The starting design is a nanobody directed at a PqqD family protein from Bacteroidota, and the prediction gives it no settled place to sit on that target. Every structure here is modelled, and each effect on binding is a computed judgement of the interface rather than a measurement.

Target sequence: MKLRADLVLRTIGSDHMIVDPGQEMVDLSTVYTLNDTAAWLWEQLQGIDFTIASIVELLCQQYEVTEQQALADAETLIKDFEKQGLLEK

Starting nanobody: QVQLVESGGGSVQAGGSLRLSCVASGDISSNYIMGWFRQAPGKEREGVAALLVDSRSTYYADSVKGRFTVSLDNAKNTVYLQMNSLKPEDTALYYCAAVQKTHIVSLLERDFKYWGQGTQVTVSA

Structure prediction before any mutation:
């Protein structure tokens, strides 16, 4: 899996937003809010091929979580990325 | 349970101003996103403005940017939409909405969980 390379993460204070800065008009419908964990993962995974196992490893290294908790969180994150159209092929 | 009640709608001539209020029952503190949406007759509901409660950051549709301002009074559990320089195309039923911020939340209506009943704004030419 790869994250869309045409999207940009913006961090303003404590806010993390994904925006499409391309040639099309940017409005409310093209803005996604991310929590701290999702924003950190976006930065780690941008530009690389990853799997659910990649996310689990990153979560376990960065946070005090079990592999089972990290797997559940990673599955939720991937479903959210797919739902919102944030993944490439 | 969170309930949202809008008020302040009405009729105004083009170039006029209105201030909408949205009173929340329940706690809309820190991890909520508050939004204003509108629906004109025969059209889909569209996003107008959003406010992140934790940071007070605000986001606007391009069609209203510079004319509308969203704000929050935590003490009154009330979100406001100040609408200036109103145009006939701003005529719509205006809704207040709320959602808790999770891993990823879009500012699209489908992600908002709590909704008010709406308040009508009519702008005559």
């Amino acid at each position: 899996m790869k994250l869309r390379a045409d999207l940009v993460l913006r961090t303003i204070g404590s806010d993390h937003m994904i925006v499409d800065p391309g040639q099309e008009m940017v409005d409310l419908s093209t803005v996604y809010t991310l929590n701290d964990t999702a924003a950190w993962l976006w930065e780690q995974l941008q530009g690389i091929d990853f799997t659910i196992a990649s996310i689990v490893e990153l979560l376990c290294q960065q946070y005090e979580v079990t592999e089972q908790q990290a797997l559940a969180d990673a599955e939720t994150l991937i479903k959210d990325f797919e739902k919102q159209g944030l993944l490439e092929k | 349970q969170v309930q949202l009640v809008e008020s302040g709608g009405g009729s105004v001539q083009a170039g006029g101003s209105l201030r909408l209020s949205c009173v929340a029952s329940g706690d809309i503190s820190s991890n909520y996103i508050m939004g204003w949406f509108r629906q004109a007759p025969g059209k889909e509901r569209e996003g107008v403005a959003a406010l992140l409660v934790d940071s007070r950051s605000t986001y606007y549709a391009d069609s209203v940017k510079g004319r509308f301002t969203v704000s929050l009074d935590n003490a009154k559990n009330t979100v406001y939409l100040q609408m200036n320089s109103l145009k006939p195309e701003d005529t719509a039923l205006y809704y207040c909405a709320a959602v808790q911020k999770t891993h990823i939340v879009s500012l699209l209506e489908r992600d908002f969980k709590y909704w008010g009943q709406g308040t009508q704004v009519t702008v005559s030419a």

Residues are numbered sequentially along each chain, not by an antibody scheme. Edits are always to the nanobody, and each mutant is compared with the baseline, the best design up to that point.

The first mutant changes Ile104 to Val in CDR3. With no reliable starting pose, the isoleucine has no contacts to assign. The edit is predicted to be advantageous and enters the baseline. Val104 nestles against the target's Leu34, Asp80, Phe81, Gln84 and Leu86. This largely hydrophobic patch may fit valine better than a side chain one carbon larger.

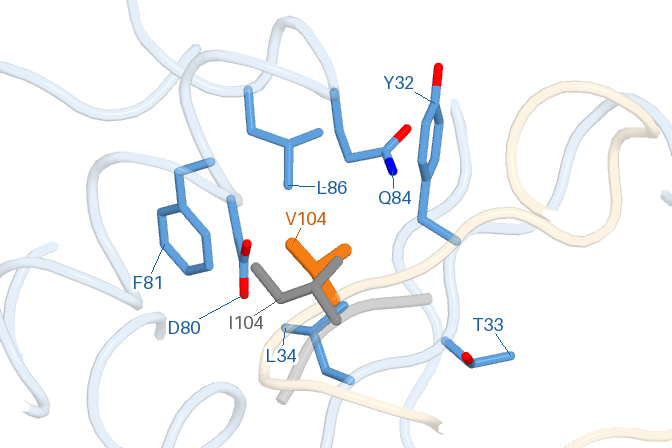
Ile104 to Val near target Leu34, Phe81 and Leu86, with the old side chain gray, the new one orange and target residues blue. Throughout, dashed lines are the polar contacts of just the one model drawn; the text counts only contacts that most of the models share.

Next come Leu52 to Glu in CDR2 and Ser106 to Gln in CDR3. Leu52 only grazes the target's Asp15 and Thr33, while Ser106 rests against its Tyr32. The pair comes out far behind in the prediction, with no dependable pose. A glutamate could be repelled by Asp15, or glutamine could be too long, but the effects cannot be separated.

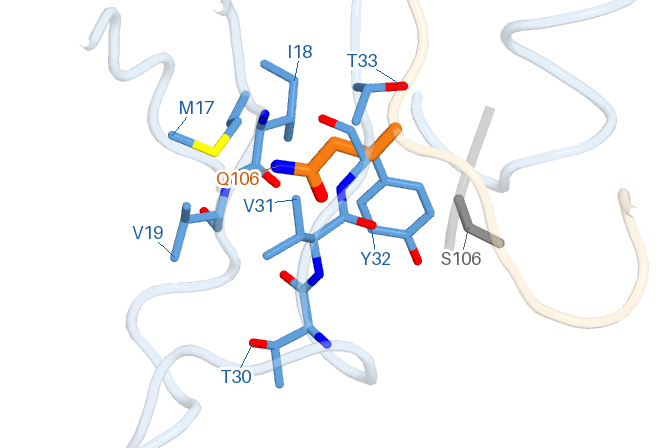
Ser106 to Gln, overlaid on the baseline pose near target Val31, Tyr32 and Thr33.

Asp54 to Arg reverses a CDR2 charge that lies close to the target's equally negative Asp15. Predicted affinity rises, and the arginine is kept. It contacts and hydrogen-bonds to target Ser14 and forms a salt bridge with Asp36, although the nanobody's Tyr59 loses its hydrogen bond to Asp15. Exchanging repulsion for attraction probably explains the gain.

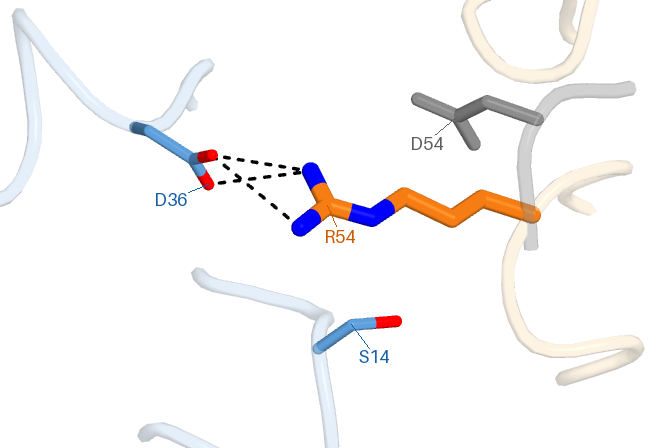
Asp54 to Arg with target Ser14 and Asp36.

Ser55 to Lys alters the neighbouring residue, which sits against target Asp15 and hydrogen-bonds to it. This mutant is predicted to be very damaging. The nanobody adopts a different pose, in which the lysine merely brushes target Gln84. A positive charge might seem suited to an aspartate, but this spot apparently needs a short hydrogen-bonding group.

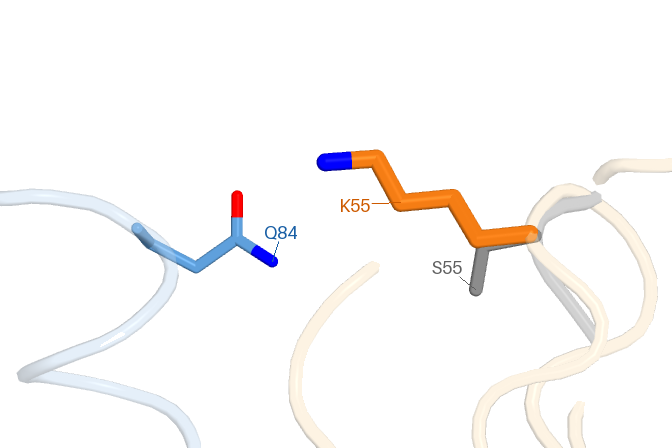
Ser55 to Lys near target Gln84, with the baseline nanobody overlaid on the mutant's pose.

Ser106 to Leu puts a larger, nonpolar residue where serine meets target Tyr32. Predicted affinity falls sharply, and the pose becomes uncertain. Leucine often packs well against an aromatic ring, so the likely problem is lack of room.

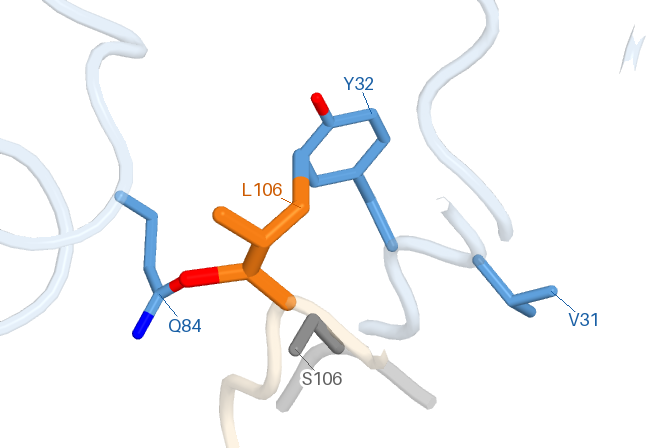
Ser106 to Leu with target Val31, Tyr32 and Gln84.

Val105 to Ser is paired with Leu107 to Tyr. The backbone of Val105 hydrogen-bonds to target Thr33, and Leu107 lies against target Leu28 and Val31. The mutant ranks far worse and has no settled pose. Valine favors an extended backbone, so serine might loosen the pairing with the target's strand, though either edit could be responsible.

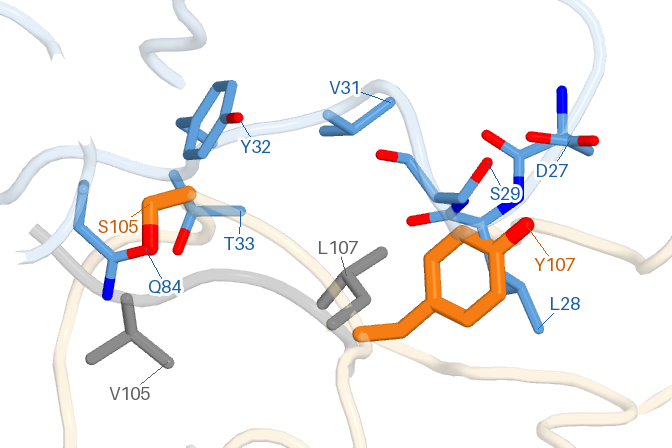
Val105 to Ser and Leu107 to Tyr, overlaid on the baseline pose near target Leu28, Val31 and Thr33.

Lys101 to Leu replaces a CDR3 residue that leans on target Thr33 and Leu34. It comes out ahead in the prediction and joins the baseline. Leucine keeps those contacts and adds target Asn35, while the nanobody's His103 gains a hydrogen bond to Asp80 and Arg54 and Tyr59 lose some packing. The site probably wants a hydrocarbon surface and has little use for lysine's charge.

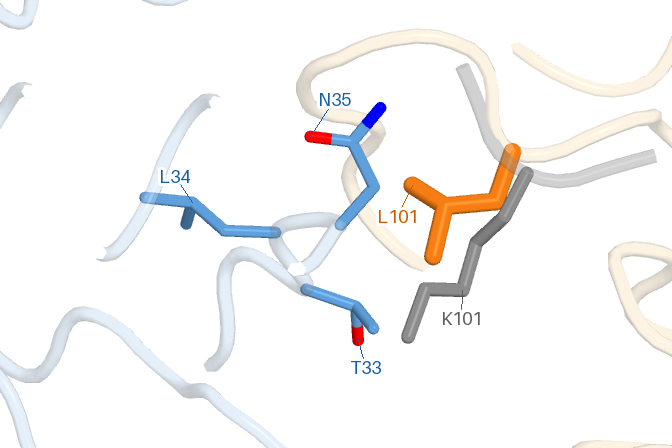
Lys101 to Leu with target Thr33, Leu34 and Asn35.

Another mutant combines Ile33 to Leu in CDR1 with Leu108 to Arg in CDR3. The nanobody's Ile33 touches the target's Thr33, and Leu108 touches target Ser29. Predicted affinity is lower. Arg108 still reaches Ser29, but Leu33 makes no consistent contact with the target. Either the altered branching at 33 or the new charge at 108 could be the cause.

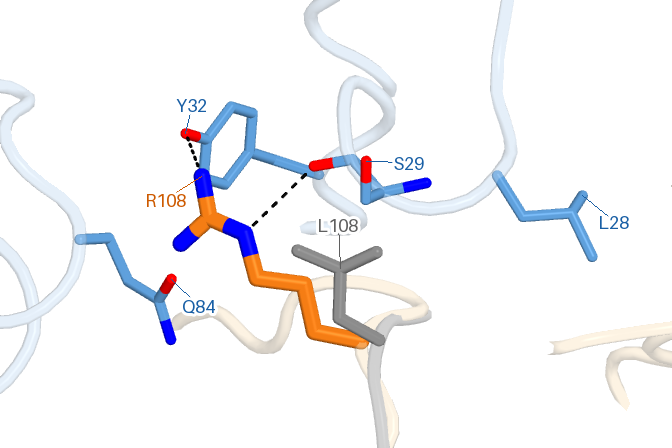
Leu108 to Arg with target Leu28, Ser29, Tyr32 and Gln84.

Tyr59 to Gln in CDR2 comes with Val105 to Thr. Tyr59 lies against target Met17, and Val105 pairs backbone to backbone with target Thr33. Together the edits are predicted to be severely damaging, leaving no trustworthy pose. Threonine has nearly valine's shape, so added polarity at one or both sites is a plausible cause.

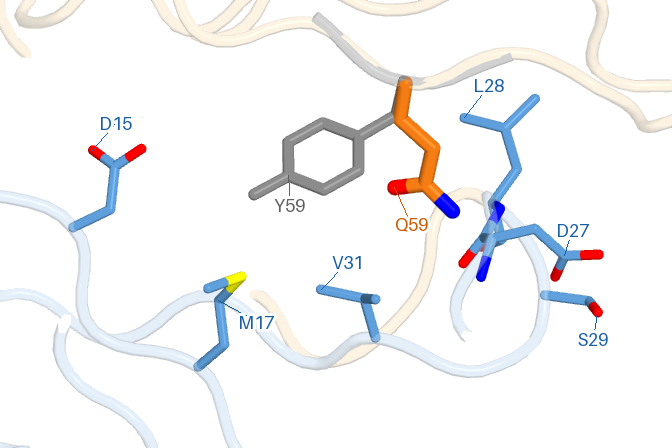
Tyr59 to Gln, overlaid on the baseline pose near target Asp15, Met17, Leu28 and Val31.

His103 to Tyr is tried alongside Leu107 to Tyr. His103 pairs its backbone with target Asn35, hydrogen-bonds to Asp73 and Asp80, and lies against Thr76, Leu77 and Asp80. Leu107 touches target Leu28. The mutant ranks better, and both tyrosines are carried forward. Tyr103 gives up the hydrogen bonds to the aspartates but extends its packing to target Thr37 and Ala38. Tyr107 covers target Leu28, Val31 and Thr33 and hydrogen-bonds to Thr33. Broader packing probably helps, though neither edit can be credited alone. Since Tyr107 fits here, suspicion for the earlier pair shifts toward Ser105.

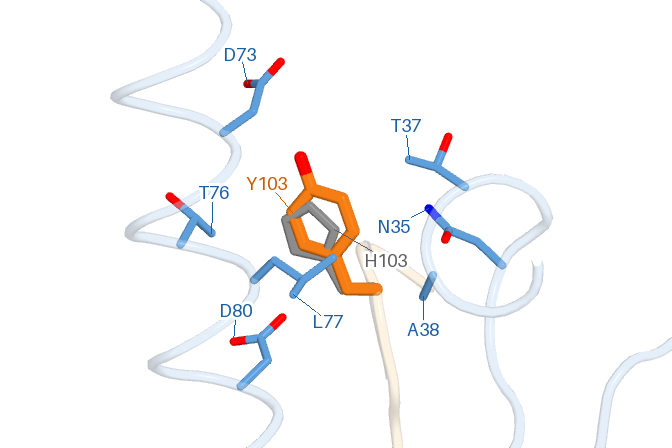
His103 to Tyr with target Asn35, Thr37, Ala38, Thr76, Leu77 and Asp80.

Tyr103 to Gln removes the ring that now lies across target Thr37, Ala38, Thr76, Leu77 and Asp80. Predicted affinity is much lower. Glutamine keeps the backbone bond to Asn35 but packs only against Leu77 and Asp80. The nanobody's Thr102 also loses a hydrogen bond to Asp80, and Val104 loses touch with Leu86. The space between these target helices seems to call for a broad aromatic group.

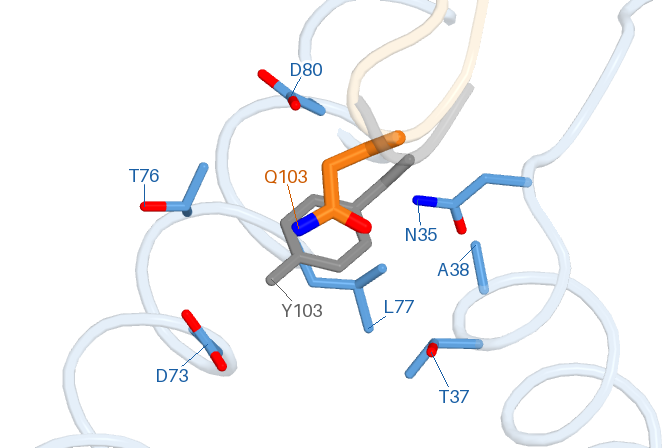
Tyr103 to Gln with target Thr37, Ala38, Thr76, Leu77 and Asp80.

Ser106 to Arg and Leu108 to Tyr enlarge the residues that touch target Tyr32 and Ser29, respectively. The mutant comes out behind in the prediction. Both contacts survive, Arg106 also reaches Ser29, and the nanobody's Tyr107 gains backbone bonds to Ser29 and Val31. However, Thr102 loses its bond to target Asp80 and Tyr103 its contact with Thr37. Added bulk may shift the loop, improving one end at the other's expense.

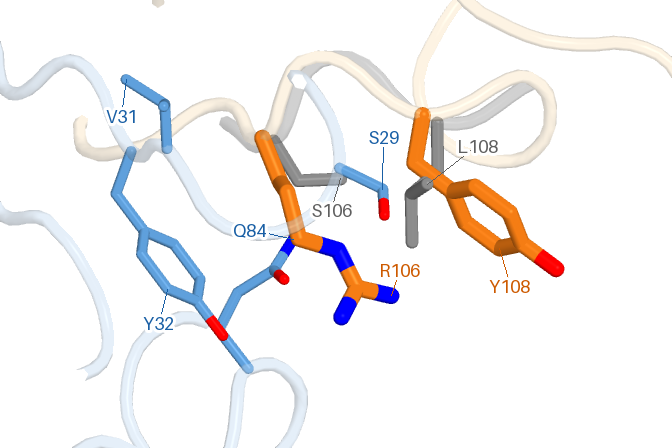
Ser106 to Arg and Leu108 to Tyr with target Ser29, Val31, Tyr32 and Gln84.

Ser55 to Tyr retains a hydroxyl at the position that hydrogen-bonds to target Asp15. Predicted affinity drops steeply, and the model cannot place the nanobody with confidence. Tyrosine holds its hydroxyl much farther from the backbone, so, as with lysine, size is the likely obstacle.

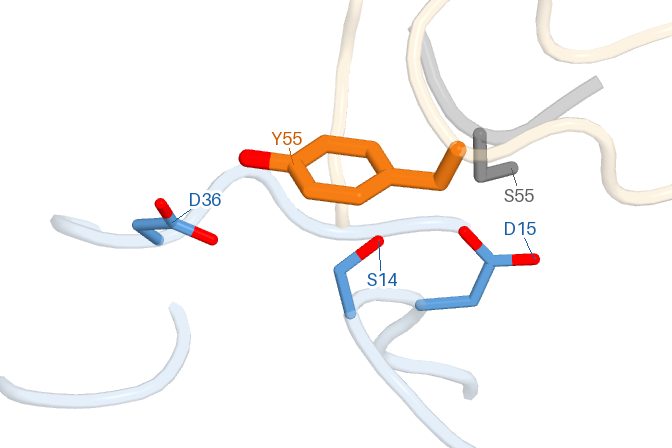
Ser55 to Tyr, overlaid on the baseline pose near target Ser14, Asp15 and Asp36.

Tyr59 to Met is combined with Tyr103 to Trp. Tyr59 touches target Met17 and once again hydrogen-bonds to Asp15, while Tyr103 spans the helical surface from Thr37 to Asp80. Predicted affinity is higher, and both edits enter the baseline. Met59 trades the old contacts for target Leu28. Trp103 keeps the tyrosine's contacts, adds target Asp73 and hydrogen-bonds to Thr76, though the nanobody's Thr102 loses its bond to Asp80. The larger ring plausibly fills the site better, but methionine may share the credit.

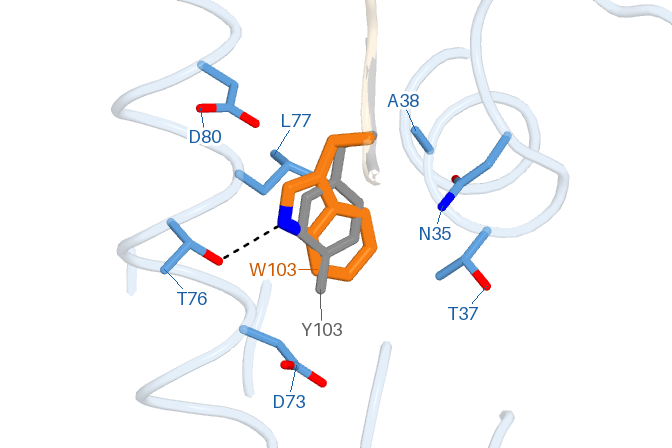
Tyr103 to Trp with target Thr37, Ala38, Asp73, Thr76, Leu77 and Asp80.

Ile33 to Val shortens the CDR1 residue that touches target Thr33. The edit is predicted to be tolerated, ranking about level, so the baseline keeps isoleucine. Val33 has no steady contact with the target, while the nanobody's Leu52 now meets Thr33. The direct contact from position 33 appears dispensable.

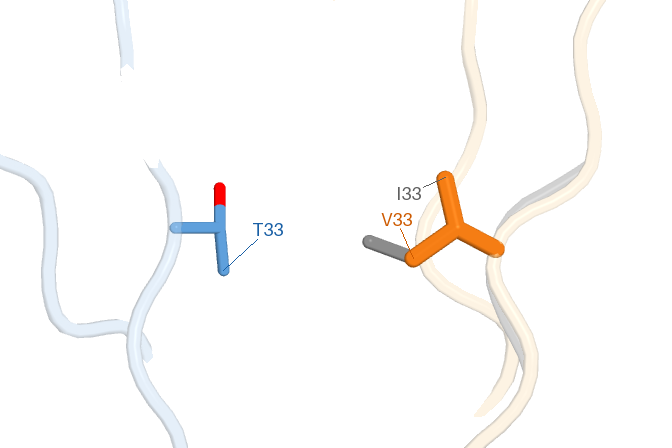
Nanobody Ile33 to Val beside target Thr33.

Ser55 to Met is paired with Tyr107 to Val. Ser55 hydrogen-bonds to target Asp15, and Tyr107 covers target Leu28, Val31 and Thr33, with a hydrogen bond to Thr33. The mutant ranks much worse. Met55 touches Ser14 and Asp15 without the hydrogen bond. Val107 retains Leu28 and Val31 and gains a backbone bond to Val31, but loses Thr33. Both losses may matter, and the result agrees with the other replacements of Ser55.

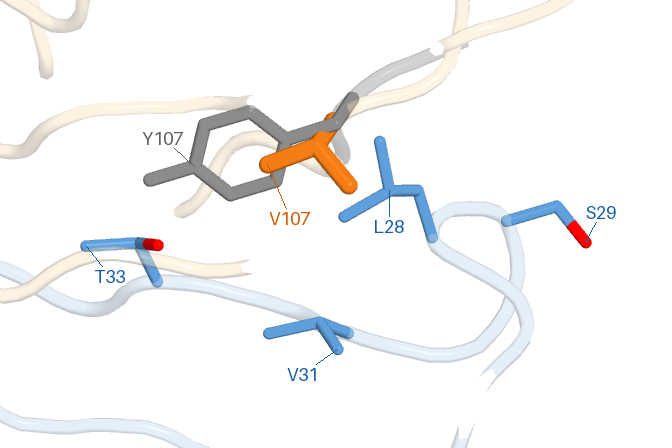
Tyr107 to Val with target Leu28, Ser29, Val31 and Thr33.

Val104 to Gly strips away the side chain lodged among target Tyr32, Leu34, Asp80, Phe81, Gln84 and Leu86. This is predicted to be highly damaging. The pose shifts, and glycine only skims target Thr33, Leu34, Asn35 and Ala38. An unfilled pocket and a more flexible loop are the likely costs. With isoleucine also behind valine, the pocket seems selective for size.

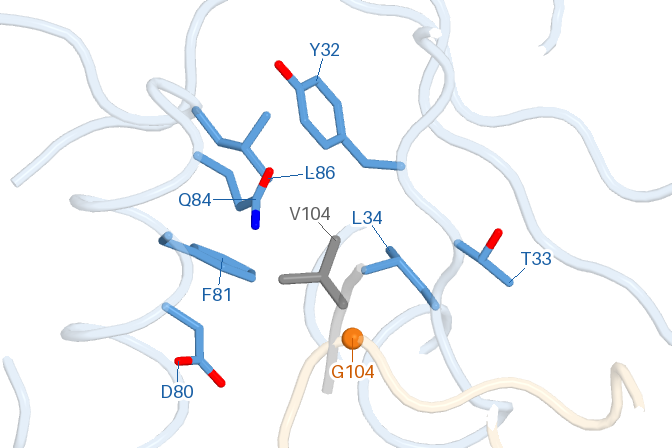
Val104 to Gly with target Tyr32, Leu34, Asp80, Phe81, Gln84 and Leu86.

Ile33 to Ser makes the CDR1 residue facing target Thr33 small and polar. It comes out far behind in the prediction. Serine makes no lasting target contact, and the nanobody's Arg54 and Asp62 lose hydrogen bonds to target Ser14 and Asp27. Valine gave up the Thr33 contact without penalty, so that loss does not explain the result. A hydrophobic, beta-branched residue here may instead support the nanobody's own loops.

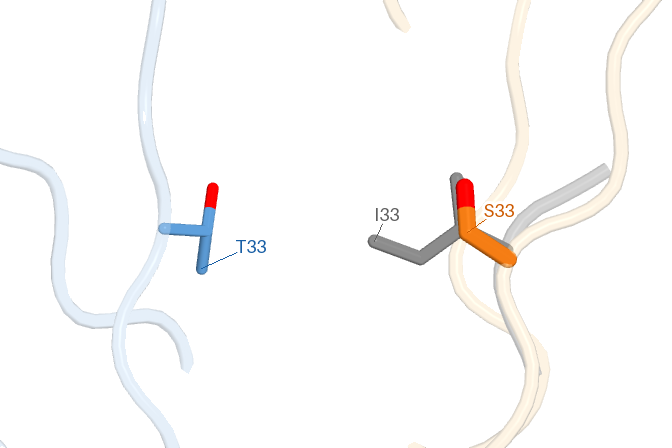
Nanobody Ile33 to Ser beside target Thr33.

Ser106 to Tyr and Leu108 to Ser enlarge the residue against target Tyr32 and shrink the one against target Ser29. Predicted affinity falls a long way. Tyr106 touches Ser29, Tyr32 and Gln84 and hydrogen-bonds to the backbone of Ser29, while Ser108 loses steady contact. Crowding at 106 would fit the earlier mutants, but losing the leucine may also count.

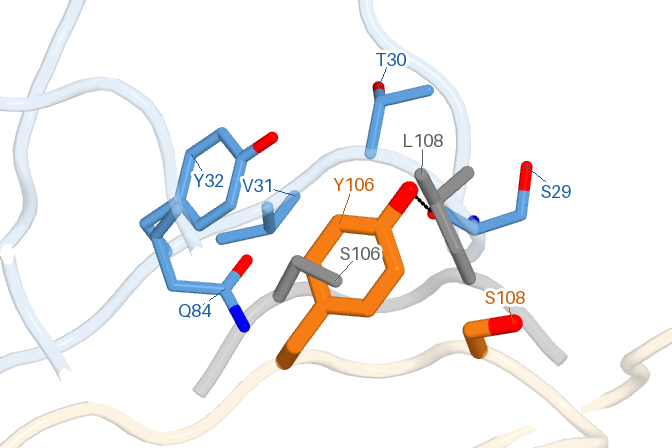
Ser106 to Tyr and Leu108 to Ser with target Ser29, Tyr32 and Gln84.

The best design overall carries Asp54 to Arg, Tyr59 to Met, Lys101 to Leu, His103 to Trp (by way of Tyr), Ile104 to Val and Leu107 to Tyr. It ranks far better than the start, and its predicted interface is confident.

Final nanobody: QVQLVESGGGSVQAGGSLRLSCVASGDISSNYIMGWFRQAPGKEREGVAALLVRSRSTMYADSVKGRFTVSLDNAKNTVYLQMNSLKPEDTALYYCAAVQLTWVVSYLERDFKYWGQGTQVTVSA

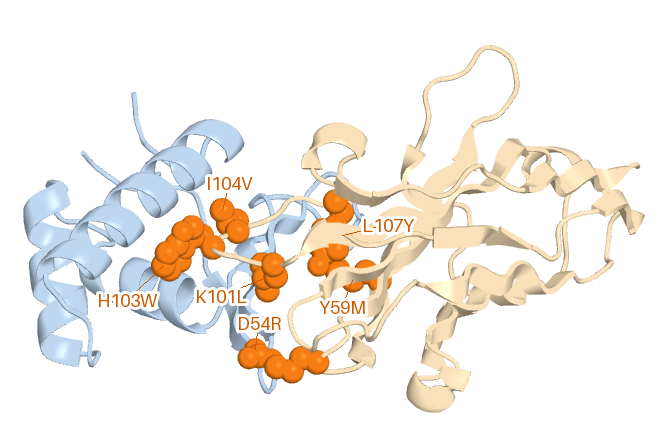
The final complex, with the target pale blue, the nanobody pale orange and side chains that differ from the start shown as orange spheres.

The predictions favor a binder whose CDR3 runs along the target's Val31 to Asn35 stretch, anchored by backbone hydrogen bonds from positions 103 and 105. They favor a large aromatic residue at 103 against the target helices, valine at 104 in the pocket by target Leu34 and Phe81, and leucine at 101. Tyr107 and Met59 suit the surface around target Leu28, although each was gained together with another edit. In CDR2, the acidic region at target Asp15 and Asp36 favors arginine at 54 and a small hydrogen-bonding serine at 55.

The predictions argue against larger residues at 55 or 106, glutamine at 103, glycine at 104 and a negative charge at 54. Position 33 does best with isoleucine or valine. On the weaker evidence of paired edits, they also favor keeping Leu52, Val105 and Leu108.